# Mutating a nanobody against RuvC

The target is the crossover junction endodeoxyribonuclease RuvC from Ferrimicrobium.

Target sequence: MTVVLGVDPGLKRVGYSVLEQTNSGIGLRCAGLIATDPTVPLGERLADIFGSVDDIIREYRPSQLVLERILFAKNVTSALLVAQAVGVIKLAGARHGLEASEIGANQVKLALSGDGHASKAQMKKMVVLLLGLHRAPEPADVSDAIAIAYAHLSGDWSRS

Starting nanobody, numbered sequentially along the chain: QVQLQESGGGLVQAGGSLRLSCTTSGFTSYIAHLSWFRQAPGEEREFVGRIFTSNGYTRYADSVKGRFTISRDNAKNTFYLQMNSLKTEDTAVYYCAAFDYRTDYKYWGQGTQVTVSS

In silico complex, binder last:
């Protein structure tokens, strides 16, 4: 049995999911959103992210942590802010002996849909189908976190 | 429409306890957390504590940690601030605020006065 915490990192919104892999398949244990208030000082926003992730790890006891790899966009300021959020997420993991893995967006898409360039609509549909959900999780950050965790679990040698 | 109403304020001696209530209506799934703030006369509004609606995680200001506890009762649409071991420095108007992550809007209650006498 493998329990993975998947995280779609951000400063304003952080999607998270806890998936469990057993002999019978992959199941969703929880998923949700950590949203921070942009009018609050940055340090307090980071504290909210850290504390929320730390609490999720204590409750669900994942053995693995995976984040989506951040690709630097043209807006360096935004990338630096998100990198700080990634830092506190990794710190929360490290306090519990979890070293974070990173997975690329194209690898997530390939793992779920078979198409490394799948559209956002295709990805939401695949999350619903693969996890047997009644509807797509909202906001998109939550479904993205589910996809990240799923891709991580499904990315072993037995797939190739 | 999201609406918040605080109650339970009053006068209490130092070392005493009070429980504040924040009765809510119109909460949507976009409400990410409820926070308690306080403001003493002539001072800026100060963060007291926060509860996240999705996972129940709570965080408190250092000045109140170990003395104050936030909880919720979903059946009554009410959040509570349990204040123990009160100090004269806790004297303030206490507000609850709800954060909507879709709009970044923060809804505020009208406030309730807490006065801690020595």
């Amino acid at each position: 049995m493998t329990v993975v915490l998947g995280v779609d990192p951000g400063l304003k919104r952080v999607g998270y999911s806890v998936l469990e892999q057993t002999n019978s398949g992959i199941g969703l244990r929880c998923a949700g959103l950590i949203a921070t208030d942009p009018t609050v000082p940055l340090g307090e926003r980071l504290a909210d992210i850290f504390g929320s992730v730390d609490d999720i790890i204590r409750e669900y006891r994942p053995s693995q942590l995976v984040l989506e790899r951040i690709l630097f966009a043209k807006n360096v300021t935004s990338a630096l802010l998100v990198a700080q959020a990634v830092g506190v997420i990794k710190l929360a993991g490290a306090r519990h002996g979890l070293e974070a893995s990173e997975i690329g967006a194209n690898q997530v898409k390939l793992a779920l849909s078979g198409d490394g360039h799948a559209s956002k609509a295709q990805m939401k549909k695949m999350v619903v189908l693969l996890l047997g959900l009644h509807r797509a999780p909202e906001p998109a950050d939550v479904s993205d976190a589910i996809a990240i965790a799923y891709a991580h679990l499904s990315g072993d040698w037995s797939r190739s | 429409q999201v609406q918040l109403q605080e109650s339970g304020g009053g006068l209490v001696q130092a070392g005493g306890s009070l429980r504040l209530s924040c009765t809510t209506s119109g909460f949507t799934s976009y409400i990410a957390h409820l926070s308690w703030f306080r403001q003493a006369p002539g001072e800026e509004r100060e963060f007291v504590g926060r509860i996240f609606t999705s996972n129940g995680y709570t965080r408190y200001a250092d000045s109140v940690k170990g003395r104050f506890t936030i909880s919720r009762d979903n059946a009554k649409n009410t959040f509570y601030l349990q204040m123990n071991s009160l100090k004269t420095e806790d004297t303030a108007v206490y507000y609850c605020a709800a954060f909507d992550y879709r709009t970044d809007y923060k809804y505020w209650g009208q406030g309730t006065q807490v006065t801690v006498s020595s």

All structures and binding outcomes here are computed predictions, with no experimental measurements behind them.

## Step 1. Arg50 to Ser and Phe99 to Gln

Under the mutations Arg50 to Ser and Phe99 to Gln, the binder's predicted affinity falls steeply. In the parent, here the starting design, Arg50 of the CDR2 loop forms a salt bridge with Asp48 on a target helix. Phe99, in CDR3, rests against the target loop of Thr36, Asp37 and Pro38. With both the charge and the ring gone, the variant cannot be placed reliably, and the parent is kept.

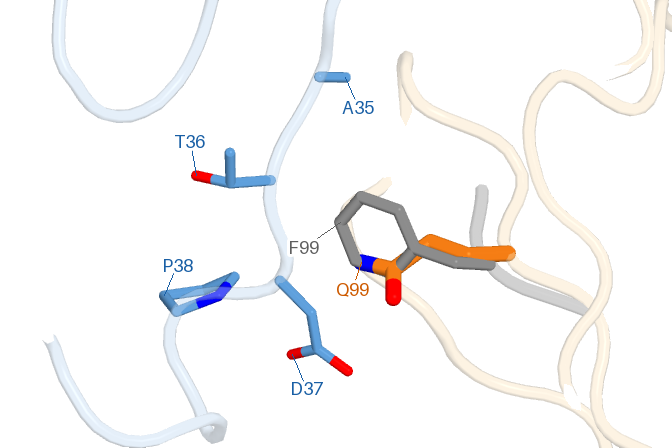
Phe99 to Gln overlaid on the parent's pose, with the old side chain gray, the new one orange and target residues Ala35 through Pro38 blue. Each close-up shows one of several predicted models, with close polar atoms joined by dashes; the text counts only contacts that most of the models share.

## Step 2. Arg50 to Phe and Phe99 to Leu

The binder with Arg50 to Phe and Phe99 to Leu is a much weaker predicted hit than the parent. No dependable complex emerges. Phenylalanine cannot pair with the carboxylate of target Asp48, and leucine offers the target loop no flat ring, so either mutation could be responsible.

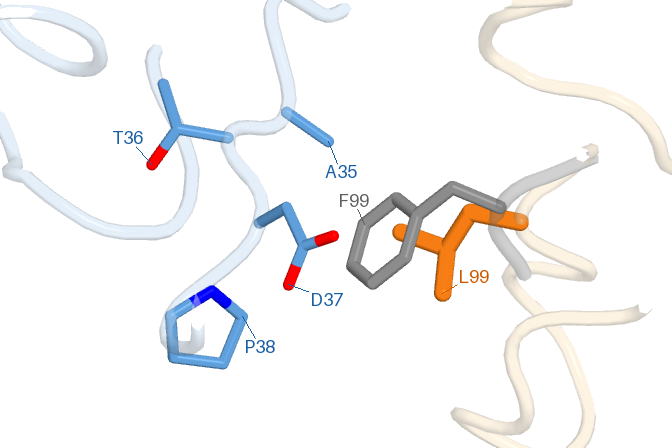
Phe99 to Leu overlaid on the parent's pose, beside target Ala35 through Pro38.

## Step 3. Arg50 to His

The Arg50 to His change is predicted to help binding greatly. The salt bridge to target Asp48 becomes a hydrogen bond from a shorter side chain, and neighboring contacts shift. Binder Phe52 now meets target Ile34, Ser54 gains a backbone hydrogen bond to target Tyr16, and Tyr57 bonds to the backbone of target Ala47. In exchange, binder Tyr57 and Arg59 lose their packing against target Asp55 and Ala47, respectively.

A compact polar partner for the aspartate may let the rest of CDR2 settle more favorably, which would outweigh the lost ion pair. The His50 variant becomes the parent.

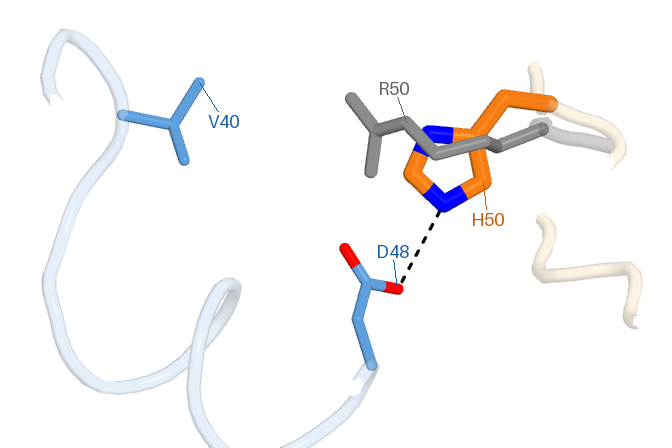
Arg50 to His, with target Val40 and Asp48.

## Step 4. Phe52 to Pro and Phe99 to Leu

The variant with Phe52 to Pro and Phe99 to Leu, set against the parent, is predicted to be a far weaker binder, and its placement is uncertain. Proline removes the ring lying against target Ile34 and Asp48 and restricts the CDR2 backbone, while leucine again replaces the ring at the target loop. The two effects cannot be separated here.

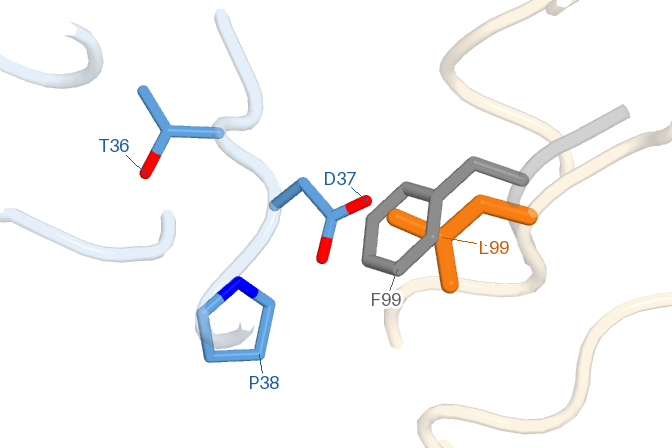
Phe99 to Leu, with target Thr36, Asp37 and Pro38.

## Step 5. Asn55 to His

The mutation is Asn55 to His, in CDR2. Predicted affinity for the target worsens sharply. Asparagine only grazes target Tyr16, Ile34, Ser52 and Ile56, and histidine brushes the same set apart from Ile56. Meanwhile, the hydrogen bonds from binder Ser54 to target Tyr16 and from binder Tyr57 to target Ala47 disappear. In this setting the larger side chain seems to disturb its neighbors without gaining a firm contact of its own.

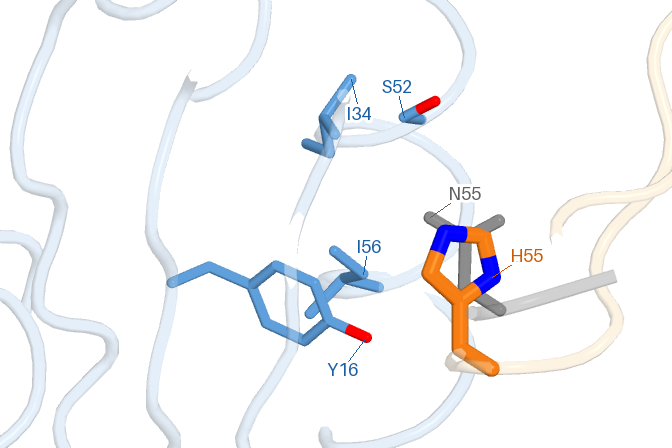
Asn55 to His, with target Tyr16, Ile34, Ser52 and Ile56.

## Step 6. Ser54 to Asp and Asn55 to His

Under Ser54 to Asp and Asn55 to His, computed affinity moves upward. Asp54 keeps serine's hydrogen bond to the backbone of target Leu33, bonds to target Tyr16, and lies against that tyrosine and target Gly32. His55 now nestles against target Ile34 and Ser52, hydrogen-bonding to the serine. Elsewhere, binder Tyr57 regains target Asp55, and binder Tyr101 adds a backbone hydrogen bond to target Lys12.

This variant differs from that of step 5 only at position 54, so aspartate is what makes the histidine acceptable, perhaps by anchoring the loop on the target's strands. Both mutations are carried forward.

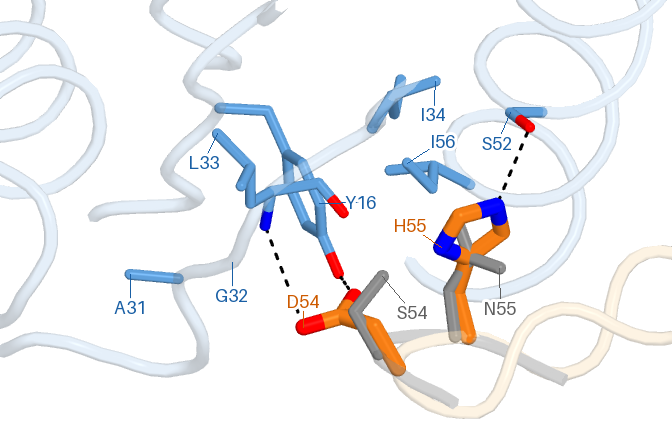
Ser54 to Asp and Asn55 to His, with target Tyr16, Gly32, Leu33, Ile34 and Ser52.

## Step 7. His33 to Val and Asp54 to Ser

With His33 to Val and Asp54 to Ser, the binder is a far weaker predicted hit than the parent and has no well-defined binding mode. His33, in CDR1, hydrogen-bonds to the backbone of target Ala35 and touches target Thr36. A valine side chain cannot make that bond. The reversion also recreates the unfavorable Ser54 and His55 pairing of step 5, so valine's own cost is unknown.

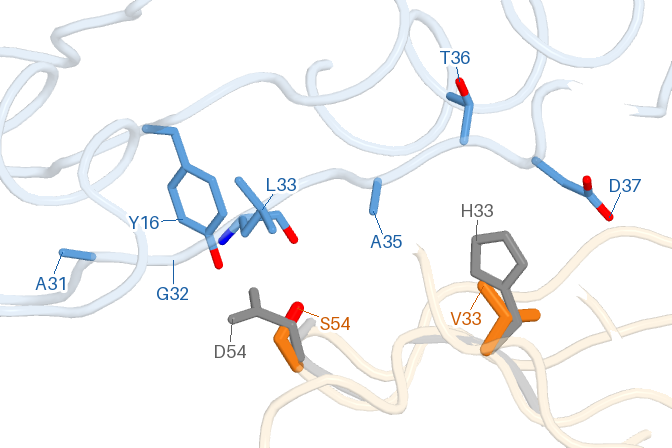
His33 to Val and Asp54 to Ser overlaid on the parent's pose, near target Tyr16, Leu33, Ala35 and Thr36.

## Step 8. Asp54 to Tyr and His55 to Leu

Changing Asp54 to Tyr and His55 to Leu badly hurts modelled binding. The variant yields no trustworthy pose, so any explanation rests on the parent's contacts. Tyrosine may be too bulky for the space beside target Tyr16, Gly32 and Leu33, and leucine cannot reproduce histidine's hydrogen bond to target Ser52.

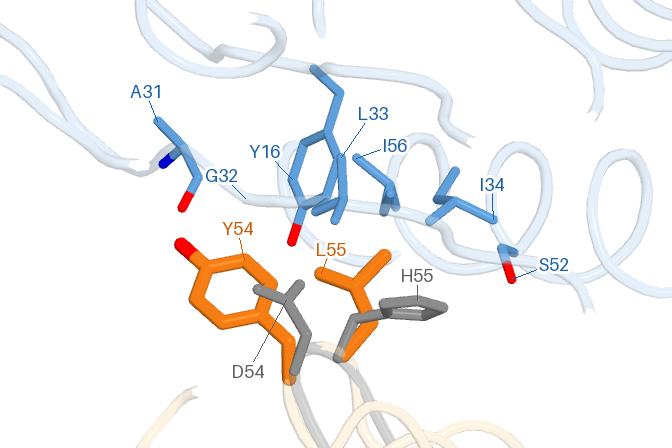
Asp54 to Tyr and His55 to Leu overlaid on the parent's pose, near target Tyr16, Gly32, Leu33, Ile34 and Ser52.

## Step 9. His50 to Lys and Phe52 to Thr

Set against the parent, the variant with His50 to Lys and Phe52 to Thr is expected to bind much more weakly. Lys50 restores a salt bridge to target Asp48, but Thr52 makes no lasting contact where phenylalanine leaned on that aspartate. Binder His55 also shifts from target Ile34 to Ile56. Whichever mutation dominates, a new ion pair is not enough to carry the design.

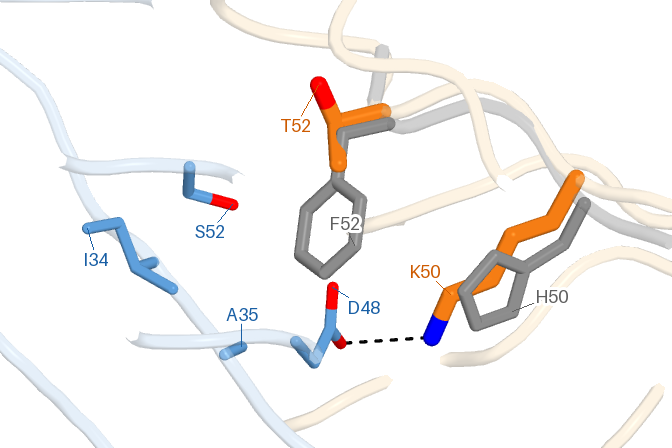
His50 to Lys and Phe52 to Thr, with target Ile34, Ala35, Asp48 and Ser52.

## Step 10. Phe52 to Tyr

Next comes Phe52 to Tyr. Computed affinity worsens greatly. Yet tyrosine keeps the packing against target Asp48, extends it to target Ile34 and Ala35, and hydrogen-bonds to both the aspartate and the alanine's backbone. These contacts do not explain the loss. Burying a hydroxyl may cost more in lost hydration than its new bonds repay, but that is conjecture.

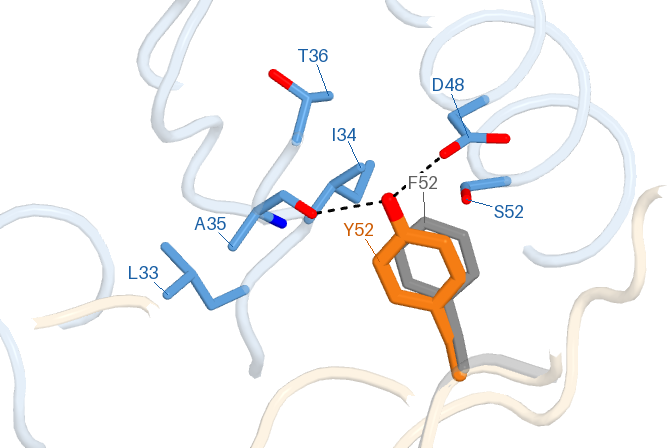
Phe52 to Tyr, with target Ile34, Ala35 and Asp48.

## Step 11. Gly56 to Ser

Under Gly56 to Ser, predicted affinity hardly moves. Neither residue at this CDR2 position engages the target consistently. Binder Asp54 loses its hydrogen bond to target Tyr16, which suggests that this particular bond is dispensable. With no clear gain, the parent keeps Gly56.

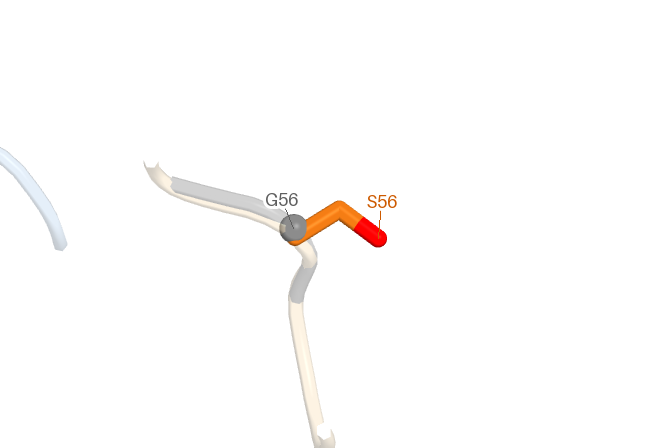
Gly56 to Ser, with no target residue near enough to be drawn.

## Step 12. Phe52 to His and Arg59 to Asn

The binder bearing Phe52 to His and Arg59 to Asn is a much poorer predicted hit than the parent, with no convincing fit to the target. Arg59, in CDR2, forms salt bridges with target Glu44 and Asp48, which a short, neutral asparagine cannot replace. Histidine also makes position 52 smaller and more polar. Both changes plausibly loosen the hold on the acidic helix.

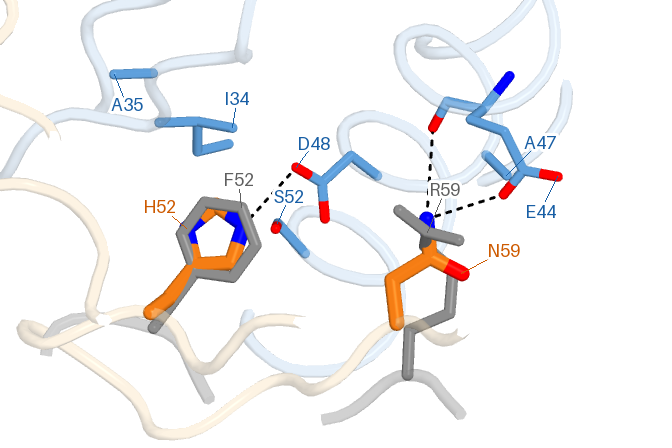
Phe52 to His and Arg59 to Asn, with target Ile34, Glu44, Ala47 and Asp48.

## Step 13. Tyr57 to Phe and Phe99 to Tyr

Changing Tyr57 to Phe and Phe99 to Tyr helps predicted binding. Phe57 covers the same helical patch as tyrosine did, target Asp48, Gly51, Ser52 and Asp55, so the ring appears sufficient there. Tyr99 stays against target Thr36 and Asp37, gives up target Pro38, and gains a hydrogen bond to the threonine's backbone. Binder Arg59 also recovers its contact with target Ala47.

In effect, a hydroxyl leaves a site where it has no target partner and appears at one with a backbone group within reach. Neither mutation is tested alone, and both enter the new parent.

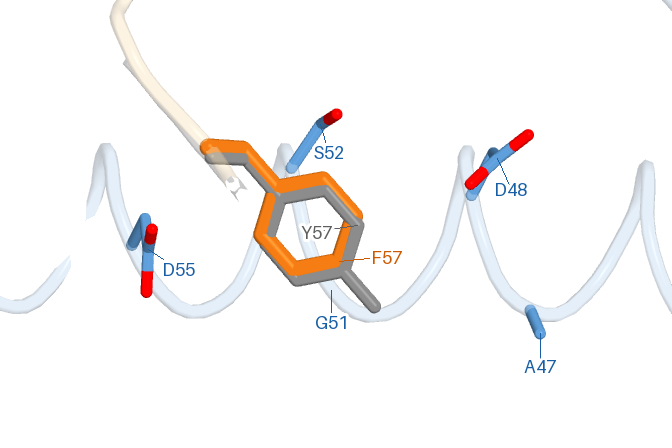
Tyr57 to Phe, with target Asp48, Gly51, Ser52 and Asp55.

## Step 14. Phe57 to Tyr and Tyr99 to Glu

The variant with Phe57 to Tyr and Tyr99 to Glu is modelled as a far weaker binder than the parent, and its pose is unresolved. It differs from the step 6 design only in having glutamate for phenylalanine at position 99, which points to glutamate as the main cause. The likely reasons are the missing ring and a negative charge next to target Asp37.

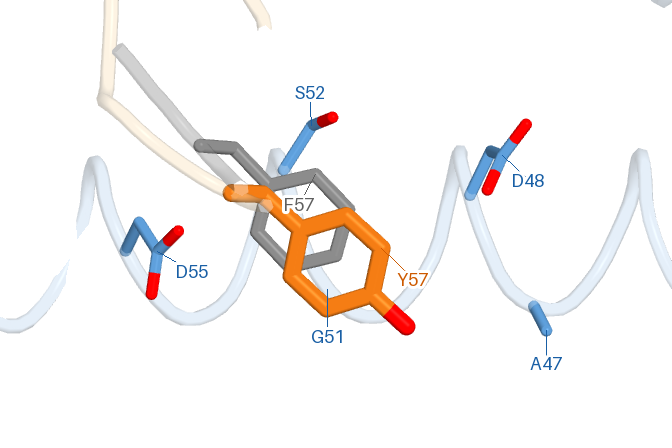
Phe57 to Tyr, with target Asp48, Gly51, Ser52 and Asp55.

## Step 15. Phe52 to Trp and His55 to Tyr

This step introduces Phe52 to Trp and His55 to Tyr. Expected affinity worsens severely, and no reliable complex is found. Both parent residues touch target Ile34, so enlarging them together may overcrowd that spot. The hydrogen bond from binder His55 to target Ser52 may be lost as well.

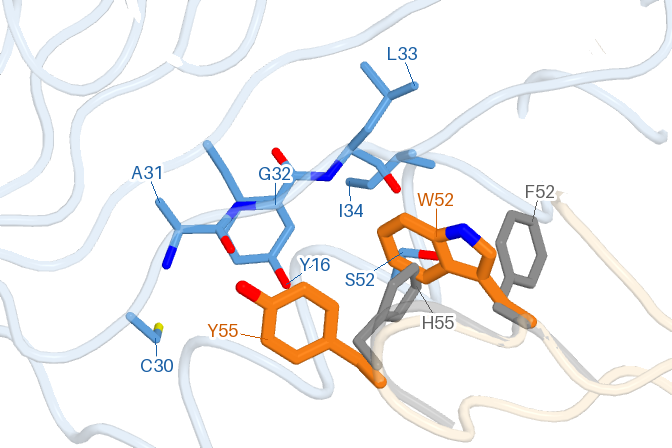
Phe52 to Trp and His55 to Tyr overlaid on the parent's pose, near target Tyr16, Leu33, Ile34 and Ser52.

## Step 16. Phe57 to Arg and Tyr101 to Phe

Under Phe57 to Arg and Tyr101 to Phe, modelled affinity drops a long way and the binding geometry becomes uncertain. Arginine might seem suited to an acidic helix, but it sacrifices the ring lying over target Gly51. In CDR3, Tyr101 rests on target Arg13, Leu33 and Ala35. Its bond to target Lys12 uses backbone, so the contacts give no clear reason for its hydroxyl to matter, though neither mutation can be cleared.

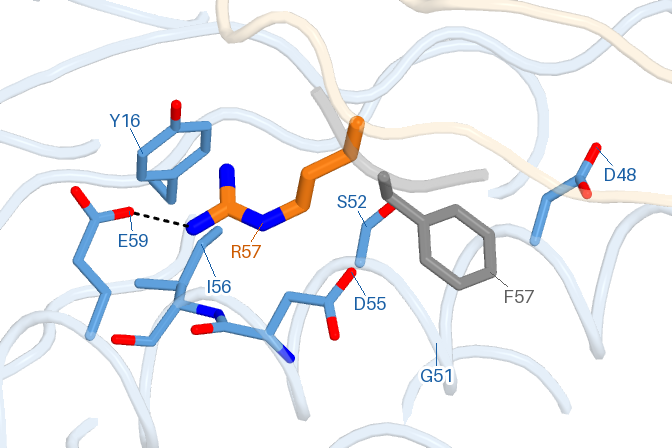
Phe57 to Arg, with target Asp48, Gly51, Ser52, Asp55 and Glu59.

## Step 17. His50 to Tyr and Phe57 to Val

The binder with His50 to Tyr and Phe57 to Val is a much weaker predicted hit than the parent and cannot be positioned with confidence. Tyrosine may be too long to reproduce histidine's bond to target Asp48, while valine is probably too small to span the helix from target Asp48 to Asp55.

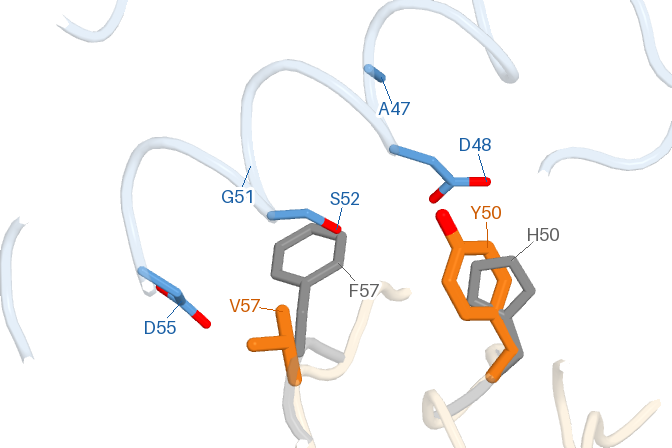
His50 to Tyr and Phe57 to Val overlaid on the parent's pose, near target Asp48, Gly51, Ser52 and Asp55.

## Step 18. Tyr99 to Leu

The Tyr99 to Leu change is predicted to hurt binding greatly, leaving no credible pose. Leucine has neither a hydroxyl for the backbone of target Thr36 nor a flat face for the surrounding loop. Since phenylalanine serves here in earlier parents, the ring is probably the greater loss. Leucine may therefore also contribute to the declines in steps 2 and 4.

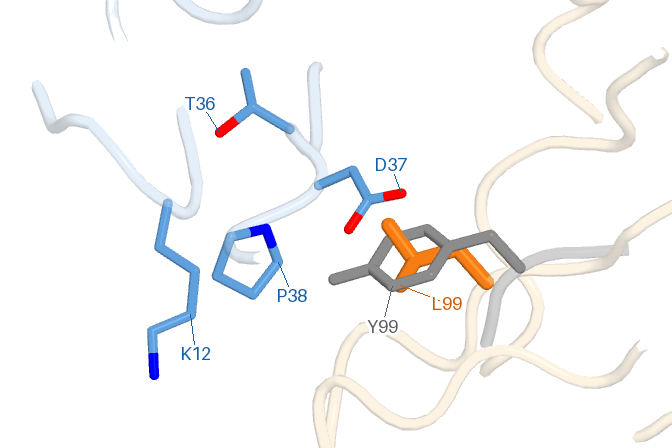
Tyr99 to Leu, with target Lys12, Thr36, Asp37 and Pro38.

## The resulting design

The best design overall is that of step 13, which carries Arg50 to His, Ser54 to Asp, Asn55 to His, Tyr57 to Phe and Phe99 to Tyr. It is predicted to bind far better than the starting nanobody, and its interface is modelled with confidence.

Final sequence: QVQLQESGGGLVQAGGSLRLSCTTSGFTSYIAHLSWFRQAPGEEREFVGHIFTDHGFTRYADSVKGRFTISRDNAKNTFYLQMNSLKTEDTAVYYCAAYDYRTDYKYWGQGTQVTVSS

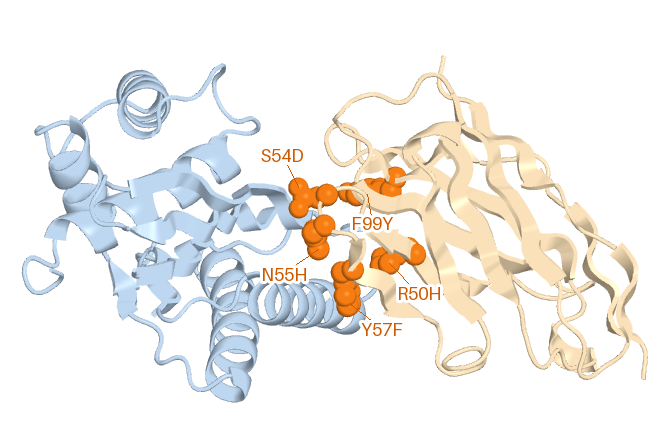
The whole final complex, with the target pale blue, the binder pale orange and the side chains that differ from the start as orange spheres.

## What this target asks of a binder

Along the target's acidic helix, the predictions favor a compact hydrogen-bonding histidine at binder position 50 and phenyl rings at 52 and 57, with Arg59 supplying the charge for target Glu44 and Asp48. Beside the strands they favor Asp54 and His55 together, while binder His33 and Tyr101 provide a hydrogen bond and aromatic packing around target Ala35.

At the target loop from Thr36 to Pro38, they favor an aromatic residue at binder position 99, where tyrosine can also bond to the backbone. Binder Asp104 and Lys106 form salt bridges with target Lys12 and Asp37, respectively, although no step tests their importance.

The predictions argue against leucine or glutamate at binder position 99, tyrosine at 52, and His55 alongside Ser54. Every variant that replaces Phe52 or removes the ring at 57 also fares poorly, though usually with a second mutation present. Overall, they favor side chains whose size and shape suit the site and their neighbors, and an added salt bridge or hydrogen bond does not by itself make a better design.